# Side-chain replacements in a minibinder against the Cardinium ATP synthase gamma chain

## The starting interface

The starting design is a three-helix minibinder of 81 residues, modelled against the ATP synthase gamma chain from Cardinium. All structures are predicted, and each effect reflects a computed interface score rather than a measurement.

Target sequence: MAHLKEVVDRIHLIAFTQQITKAMKMVSASKLHKIQQVLLPLKAYTSHHNTLLHAALQNRDETHPLHPLTQKKIGKGLLLVVVASNRGLCGAFNKNVLKAAYAHITKCQQESSIPVAVLPIGKKAHQFFKKSNLPIIEDYVDLLAKPNDQASGELTAYCIEAFSQNSYSEVVLVYTAFKNSGKQEVTVLPFLPFLPDIEATHKEPVLEPRQYIYEPSQALFIAQLIPELLKHKIMHMLIESSASEHAARMVTMSQATDNADDLLKALRISYNRTRQALITNALAEITSGAEALREA

Starting design: SSDSDRELERRARRLFRREGELFERIYESDDDIDVDEEIQREFTELEAEYRELAREARRQGNFPLARLARLLANHISPFAD

Predicted complex (target, then binder):
Amino acid sequence: MAHLKEVVDRIHLIAFTQQITKAMKMVSASKLHKIQQVLLPLKAYTSHHNTLLHAALQNRDETHPLHPLTQKKIGKGLLLVVVASNRGLCGAFNKNVLKAAYAHITKCQQESSIPVAVLPIGKKAHQFFKKSNLPIIEDYVDLLAKPNDQASGELTAYCIEAFSQNSYSEVVLVYTAFKNSGKQEVTVLPFLPFLPDIEATHKEPVLEPRQYIYEPSQALFIAQLIPELLKHKIMHMLIESSASEHAARMVTMSQATDNADDLLKALRISYNRTRQALITNALAEITSGAEALREA
Amino acid sequence: SSDSDRELERRARRLFRREGELFERIYESDDDIDVDEEIQREFTELEAEYRELAREARRQGNFPLARLARLLANHISPFAD
């Protein structure tokens, strides 16, 4: 049986925890808002480079080889780049991306029996795959602590070099794409070999090809664009994953706040019952005492 | 029995004190109020203990405590992974 003081103490603690979850929701919302301000310029920049690449590909001399990074390779292995978070309390965010990554590995091993290595980004991804027998590249686990242009470039350079040196025949990104504050989707995105999406835009070429790409050659221009596009894909992945994480955390903290409110309602009912029982018992003792005095 | 009820109430008080200590640690952290992996593991254990308390209270017919323990488990469930 709970005493009145114990019910009051429970109410105070739950109200305190609700203040904490409200604060964490606000912090996540603020971080999400800042990240959304970065996403629009990044999307525009990527779209611009895709348009330039598409224009260059339309005017391509078919007798020239495209780019070594676009060349399919046979059976050397899969590098799986998996982005999770460093911290929890983001609902199913980590579980969903890690299960999708593991399912993709299983499918690839069953279908082609190629070796798989994992490049986890975020402590939650590292901890998950450390329990496996898969080779792990641990150099980028802490990349989320300082997600900047240099970090994106270093990861991209690693992937390009590993692919170019035939360490892997395929590089795939697994991350949570941000659609809006209420919708985040786990995405398995082929990264290397680079396969240009000729229909990625409905835009016509921006400039006349000869103004733009003929000196010294179309092939050199394409060679400069592809690494830049790959770097922006990595940066976009990292920023979207961060947006998705904070959106999920914001929802999770909102749920915790609502649960505390429900619990507070139940505790207030318990408080009123306990108080009424104490008043009723006190009245009964007074009545019994008055009766005993009358008989004395 | 009243001996069984007193034991269940003592267990509930111990768990509730542990919950308070975990939230105090969160409150005393930096501005971003992060929960580290150790605190998350402790919340996972605490959630499981609240659910066991609810099951035991239900088996002994202490339905008010069973309901409270279940609500407490639900409240901290978002902090457990």

Binder helix 1 lies along the target's N-terminal helix, placing binder Phe16 against target Arg10 and Leu13, and binder Phe23 against target Thr17 and Ile20. Helix 3 meets the target's C-terminal helix, where binder Leu71 rests on target Leu263. Helix 2 reaches the target loop containing Leu89 and forms hydrogen bonds with target Lys124 and Gln127. Every replacement below is in the binder.

## Charged residues near the target's N-terminus

The variant p.Glu9Arg scores about level with the starting design, which remains the current lead. Binder Glu9 touches target Met1 and hydrogen-bonds to its backbone, but also sits near the like-charged target Glu6. Arginine only grazes target His3. Relief of the repulsion may offset the lost contacts.

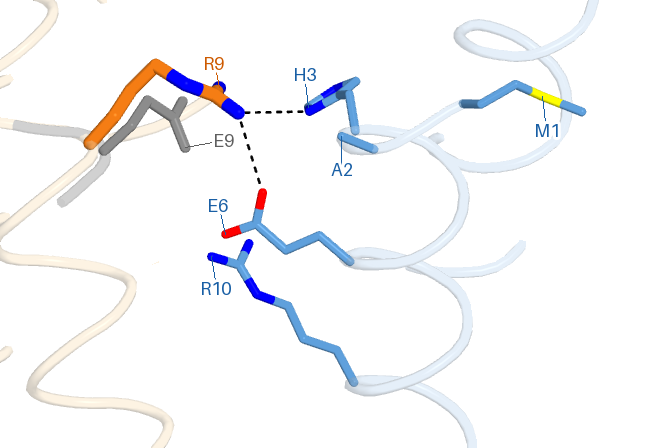
The p.Glu9Arg site, with the old side chain in gray, the new one in orange, and target Met1, Ala2, His3, Glu6 and Arg10 in blue. Here and below, any dashes link polar atoms that lie close in one sampled model; only those that persist from model to model count as bonds in the text.

The replacement p.Leu68Glu is favored by the calculation and becomes part of the current lead. On helix 3, leucine lies against target Arg10 without complementing its positive charge. Glutamate keeps that contact and adds a salt bridge, the likely source of the gain.

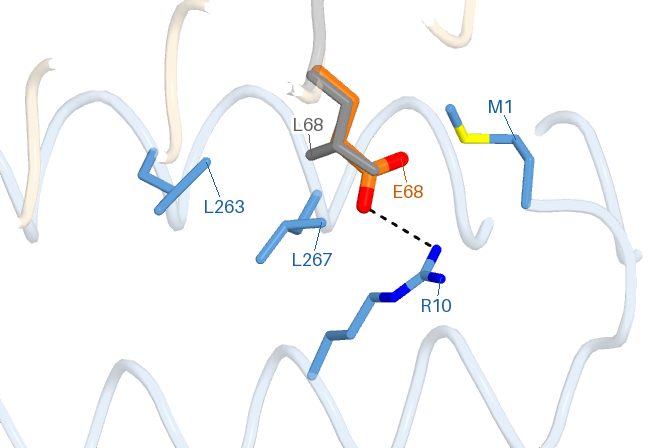
The p.Leu68Glu site with target Met1, Arg10, Leu263 and Leu267.

## Packing along the target's terminal helices

The pair p.Leu72Ala and p.Asn74Lys is far superior by the score, and both are carried forward. On helix 3, Leu72 presses against target Leu263, which the smaller alanine scarcely reaches. Binder Lys74 retains the backbone hydrogen bond to target Asn259 and now also packs against that residue.

The binder shifts as a whole. Its Glu9 gains a salt bridge to target Arg10, while its Phe23 and Ile26 reach target Thr21 and Met24, respectively. Binder Tyr27 leaves target Phe16, and binder His75 loses its hydrogen bond to target Thr17 and its contact with target Leu263. Less bulk at position 72 may let the helices settle differently, but neither replacement is tested alone.

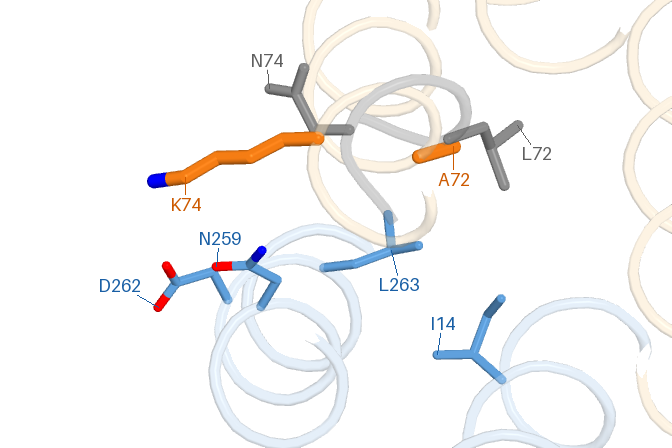
The p.Leu72Ala and p.Asn74Lys sites with target Ile14, Asn259, Asp262 and Leu263.

Combining p.Phe16Met with p.Ile33Pro is disfavored relative to the current lead, and neither is kept. Binder Phe16 covers target Arg10, Leu13 and Ile14, whereas methionine misses Ile14. In helix 2, Ile33 contacts target Asn86 and Lys123, while proline meets target Met24 instead. Binder His75 regains its bond to target Thr17, and binder Phe79 loses target Thr252. Either the loss of a broad aromatic face or proline's backbone constraint could be responsible.

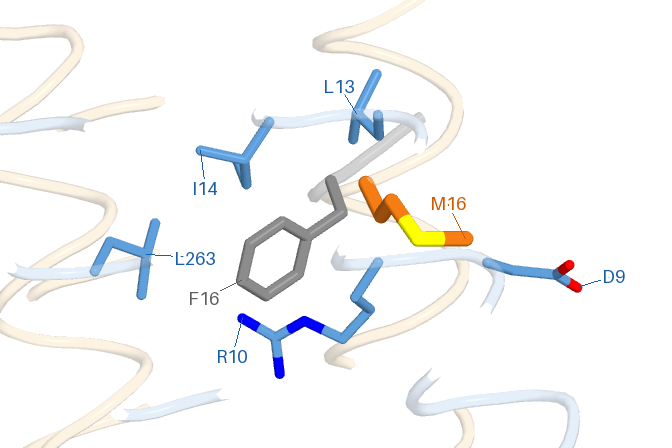
The p.Phe16Met site with target Asp9, Arg10, Leu13, Ile14 and Leu263.

## The binder's first loop and its flanking helices

With p.Asp30Gln, the score is essentially unchanged and the current lead stands. Binder Asp30, in the loop, makes a backbone hydrogen bond with target Arg87, which glutamine only brushes. That bond appears to contribute little.

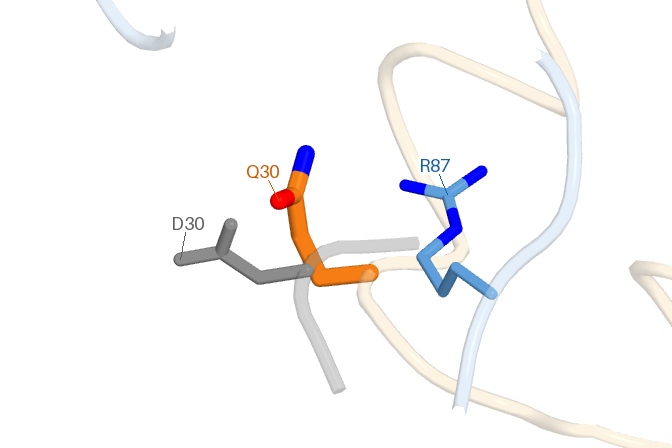
The p.Asp30Gln site with target Arg87.

The calculation is indifferent to p.Glu52Gln, which is not retained. Neither side chain at this helix 2 position has a stable contact with the target, so its charge probably matters little to the interface. Binder His75 loses contact with target Ala256 at no evident cost.

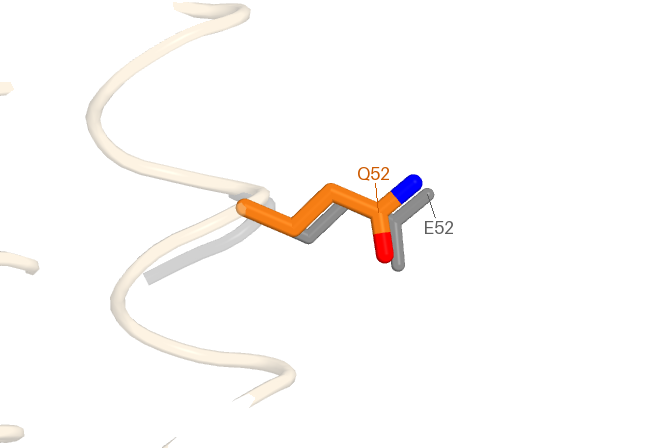
The p.Glu52Gln site, with no target residue near enough to be drawn.

The variant p.Gly20Tyr ranks alongside the current lead and is set aside. Glycine on helix 1 makes only marginal contact with target Leu13, Phe16 and Thr17, while tyrosine lies against the first two. The ring is accommodated, but the contacts do not explain why the added packing brings no gain.

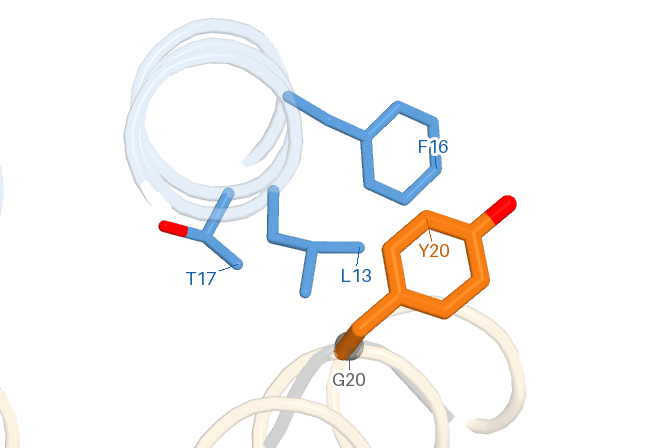
The p.Gly20Tyr site with target Leu13, Phe16 and Thr17.

The replacement p.Glu9Lys is inferior by the score and is dropped. In the current lead, binder Glu9 remains near target Glu6 but forms a salt bridge with target Arg10, whereas lysine finds no lasting partner. Along helix 1, contacts with target Ile14, Thr21 and Leu89 disappear, although one with target Phe16 returns. The earlier charge reversal to arginine is neutral in a design that lacks this salt bridge, suggesting that the value of Glu9 depends on the pose.

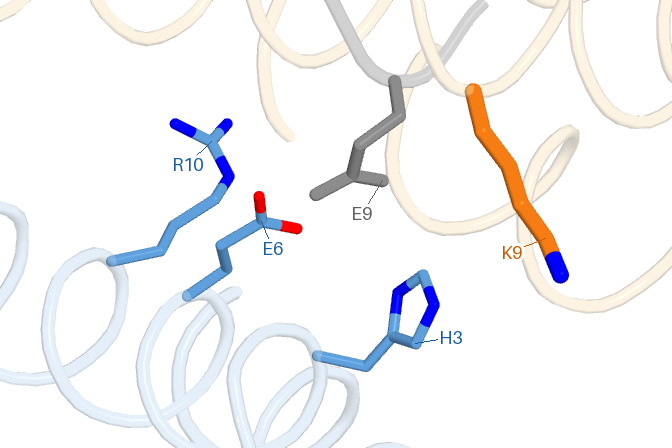
The p.Glu9Lys site with target His3, Glu6 and Arg10.

## Helix 3 and the end of helix 1

The calculation strongly disfavors p.Leu71Ala, so leucine stays. Binder Leu71 sits against target Asp262 and Leu263, while alanine retains only a faint contact with Leu263. Farther along helix 3, Pro78 loses target Gln255 and Phe79 loses target Thr252. New contacts around the start of helix 2, with target Lys31, Met24 and Leu89, do not compensate. The larger hydrophobic side chain probably anchors helix 3 to the target's C-terminal helix.

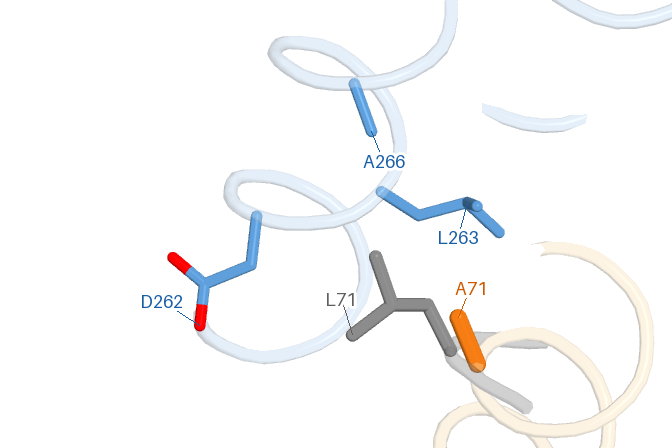
The p.Leu71Ala site with target Asp262, Leu263 and Ala266.

Together, p.Tyr27Gln and p.Phe79Leu are superior by the score, and this variant becomes the current lead. Binder Tyr27 touches target Ile20, while glutamine reaches target Phe16 as well. Binder Phe79 contacts target Thr21, Leu89, Thr252, Met253 and Ala256, of which leucine keeps only the hydrophobic Leu89 and Met253.

On helix 2, Gln40 gains contact with target Gly88 and a hydrogen bond to target Lys124, and binder Phe43 meets target Leu89. Smaller side chains may allow helix 2 to fit more closely against the target loop, although the gain cannot be assigned to either replacement.

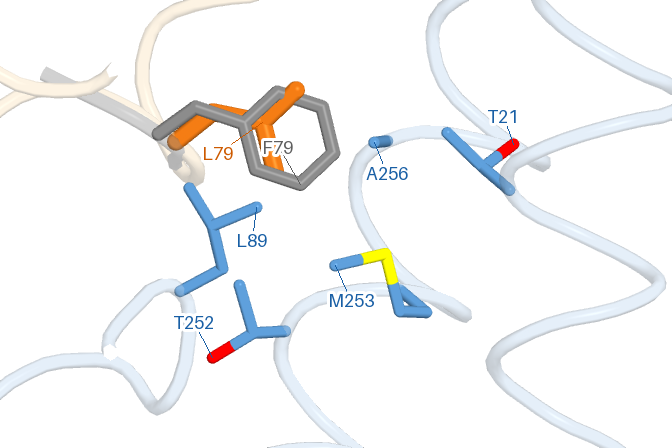
The p.Phe79Leu site with target Thr21, Leu89, Thr252, Met253 and Ala256.

## The edge near target Arg87 and Lys123

The replacement p.Asp30Glu makes no appreciable difference to the score and is not adopted. In the current lead, binder Asp30 no longer has a persistent target contact. Glutamate restores the backbone hydrogen bond with target Arg87, while binder Gln40 loses target Gly88. As with glutamine at position 30, the result suggests that this bond has little influence.

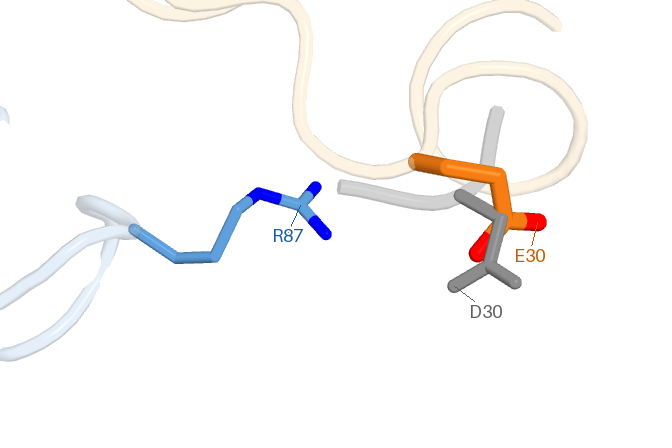
The p.Asp30Glu site with target Arg87.

The variant p.Ile33Ala is comparable to the current lead, which is retained. Isoleucine lies against target Lys123 and Lys124, and alanine keeps only Lys123. Binder Asp34 gains a hydrogen bond to target Gln127, while binder Gln40, Phe43 and Pro78 lose interactions with target Lys124, Leu89 and Thr252, respectively. Hydrophobic bulk seems dispensable beside this polar patch.

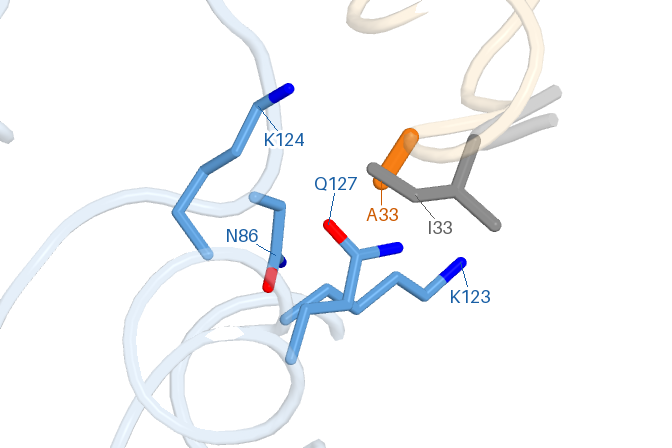
The p.Ile33Ala site with target Asn86, Lys123, Lys124 and Gln127.

## The surfaces around target Ala256 and Ile20

The calculation rates p.Pro78Val about equal to the current lead, and proline stays. Near the end of helix 3, both residues contact target Thr252, Gln255 and Ala256, consistent with one compact nonpolar side chain substituting for another. Contacts elsewhere with target Ala2, Gly88 and Leu89 lapse without a clear penalty.

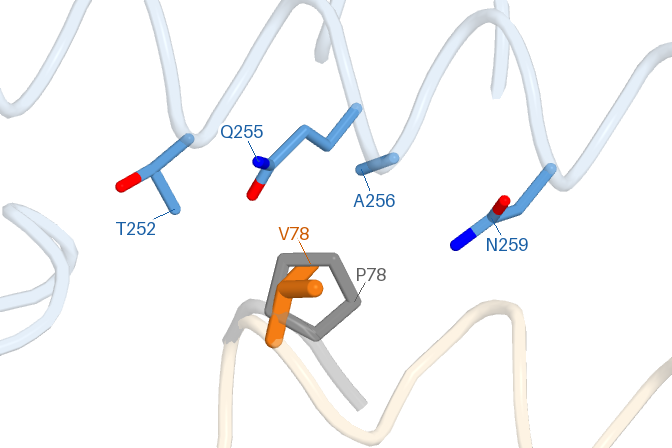
The p.Pro78Val site with target Thr252, Gln255, Ala256 and Asn259.

The pair p.Phe23Ala and p.Pro78Tyr is far inferior by the score and is discarded. Binder Phe23 spans target Thr17, Ile20 and Thr21, whereas alanine touches only target Leu13. Tyrosine keeps the partners of proline and adds target Asn259.

The binder changes position, and its Glu9 moves away from target Ala2, Glu6 and Arg10, breaking the salt bridge. New interactions elsewhere with target Leu13, Arg87 and Asn259 do not make up the difference. Removal of the aromatic anchor is a plausible cause, but the bulky tyrosine could also displace the binder, and this variant does not separate the two.

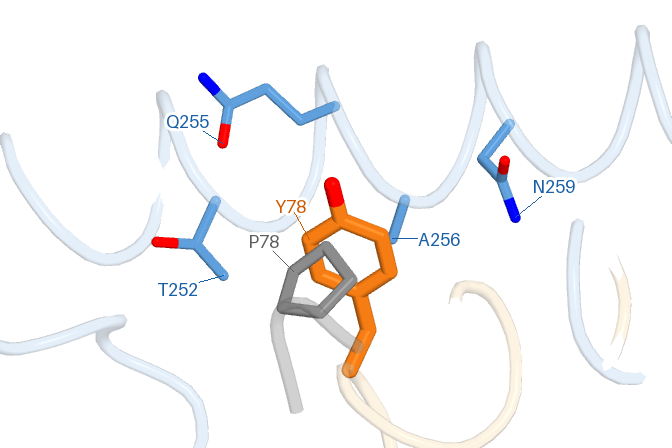
The p.Pro78Tyr site with target Thr252, Gln255, Ala256 and Asn259.

## The interface as a whole

The best design overall carries p.Tyr27Gln, p.Leu68Glu, p.Leu72Ala, p.Asn74Lys and p.Phe79Leu. It is far superior to the starting design by the score, and its interface is predicted with confidence.

Final design: SSDSDRELERRARRLFRREGELFERIQESDDDIDVDEEIQREFTELEAEYRELAREARRQGNFPLAREARLAAKHISPLAD

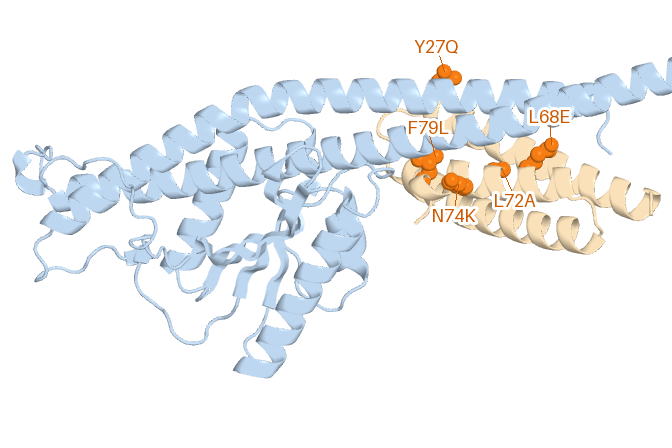
The final complex, with the target in pale blue, the binder in pale orange, and side chains that differ from the start as orange spheres.

The predictions favor a binder with hydrophobic anchors on both terminal helices of the target. Binder Leu71, against target Leu263, has the most direct support. Aromatic rings at binder positions 16 and 23 also appear to carry the interface, although that evidence comes from paired replacements. Around target Arg10, the predictions favor acidic side chains: glutamate at binder position 68 and, once the pose permits a salt bridge, at position 9.

The calculation also favors a small residue at binder position 72 together with Lys74, which in the final model forms a salt bridge with target Asp262. Binder Gln27 with Leu79 is likewise preferred to the original aromatic pair. Compact proline or valine suits position 78, while the single replacements at positions 20, 30, 33 and 52 offer no gain. The predictions argue against shortening Leu71 to alanine, placing lysine at position 9 when it faces target Arg10, and removing the helix 1 phenylalanines, at least alongside proline at position 33 or tyrosine at position 78.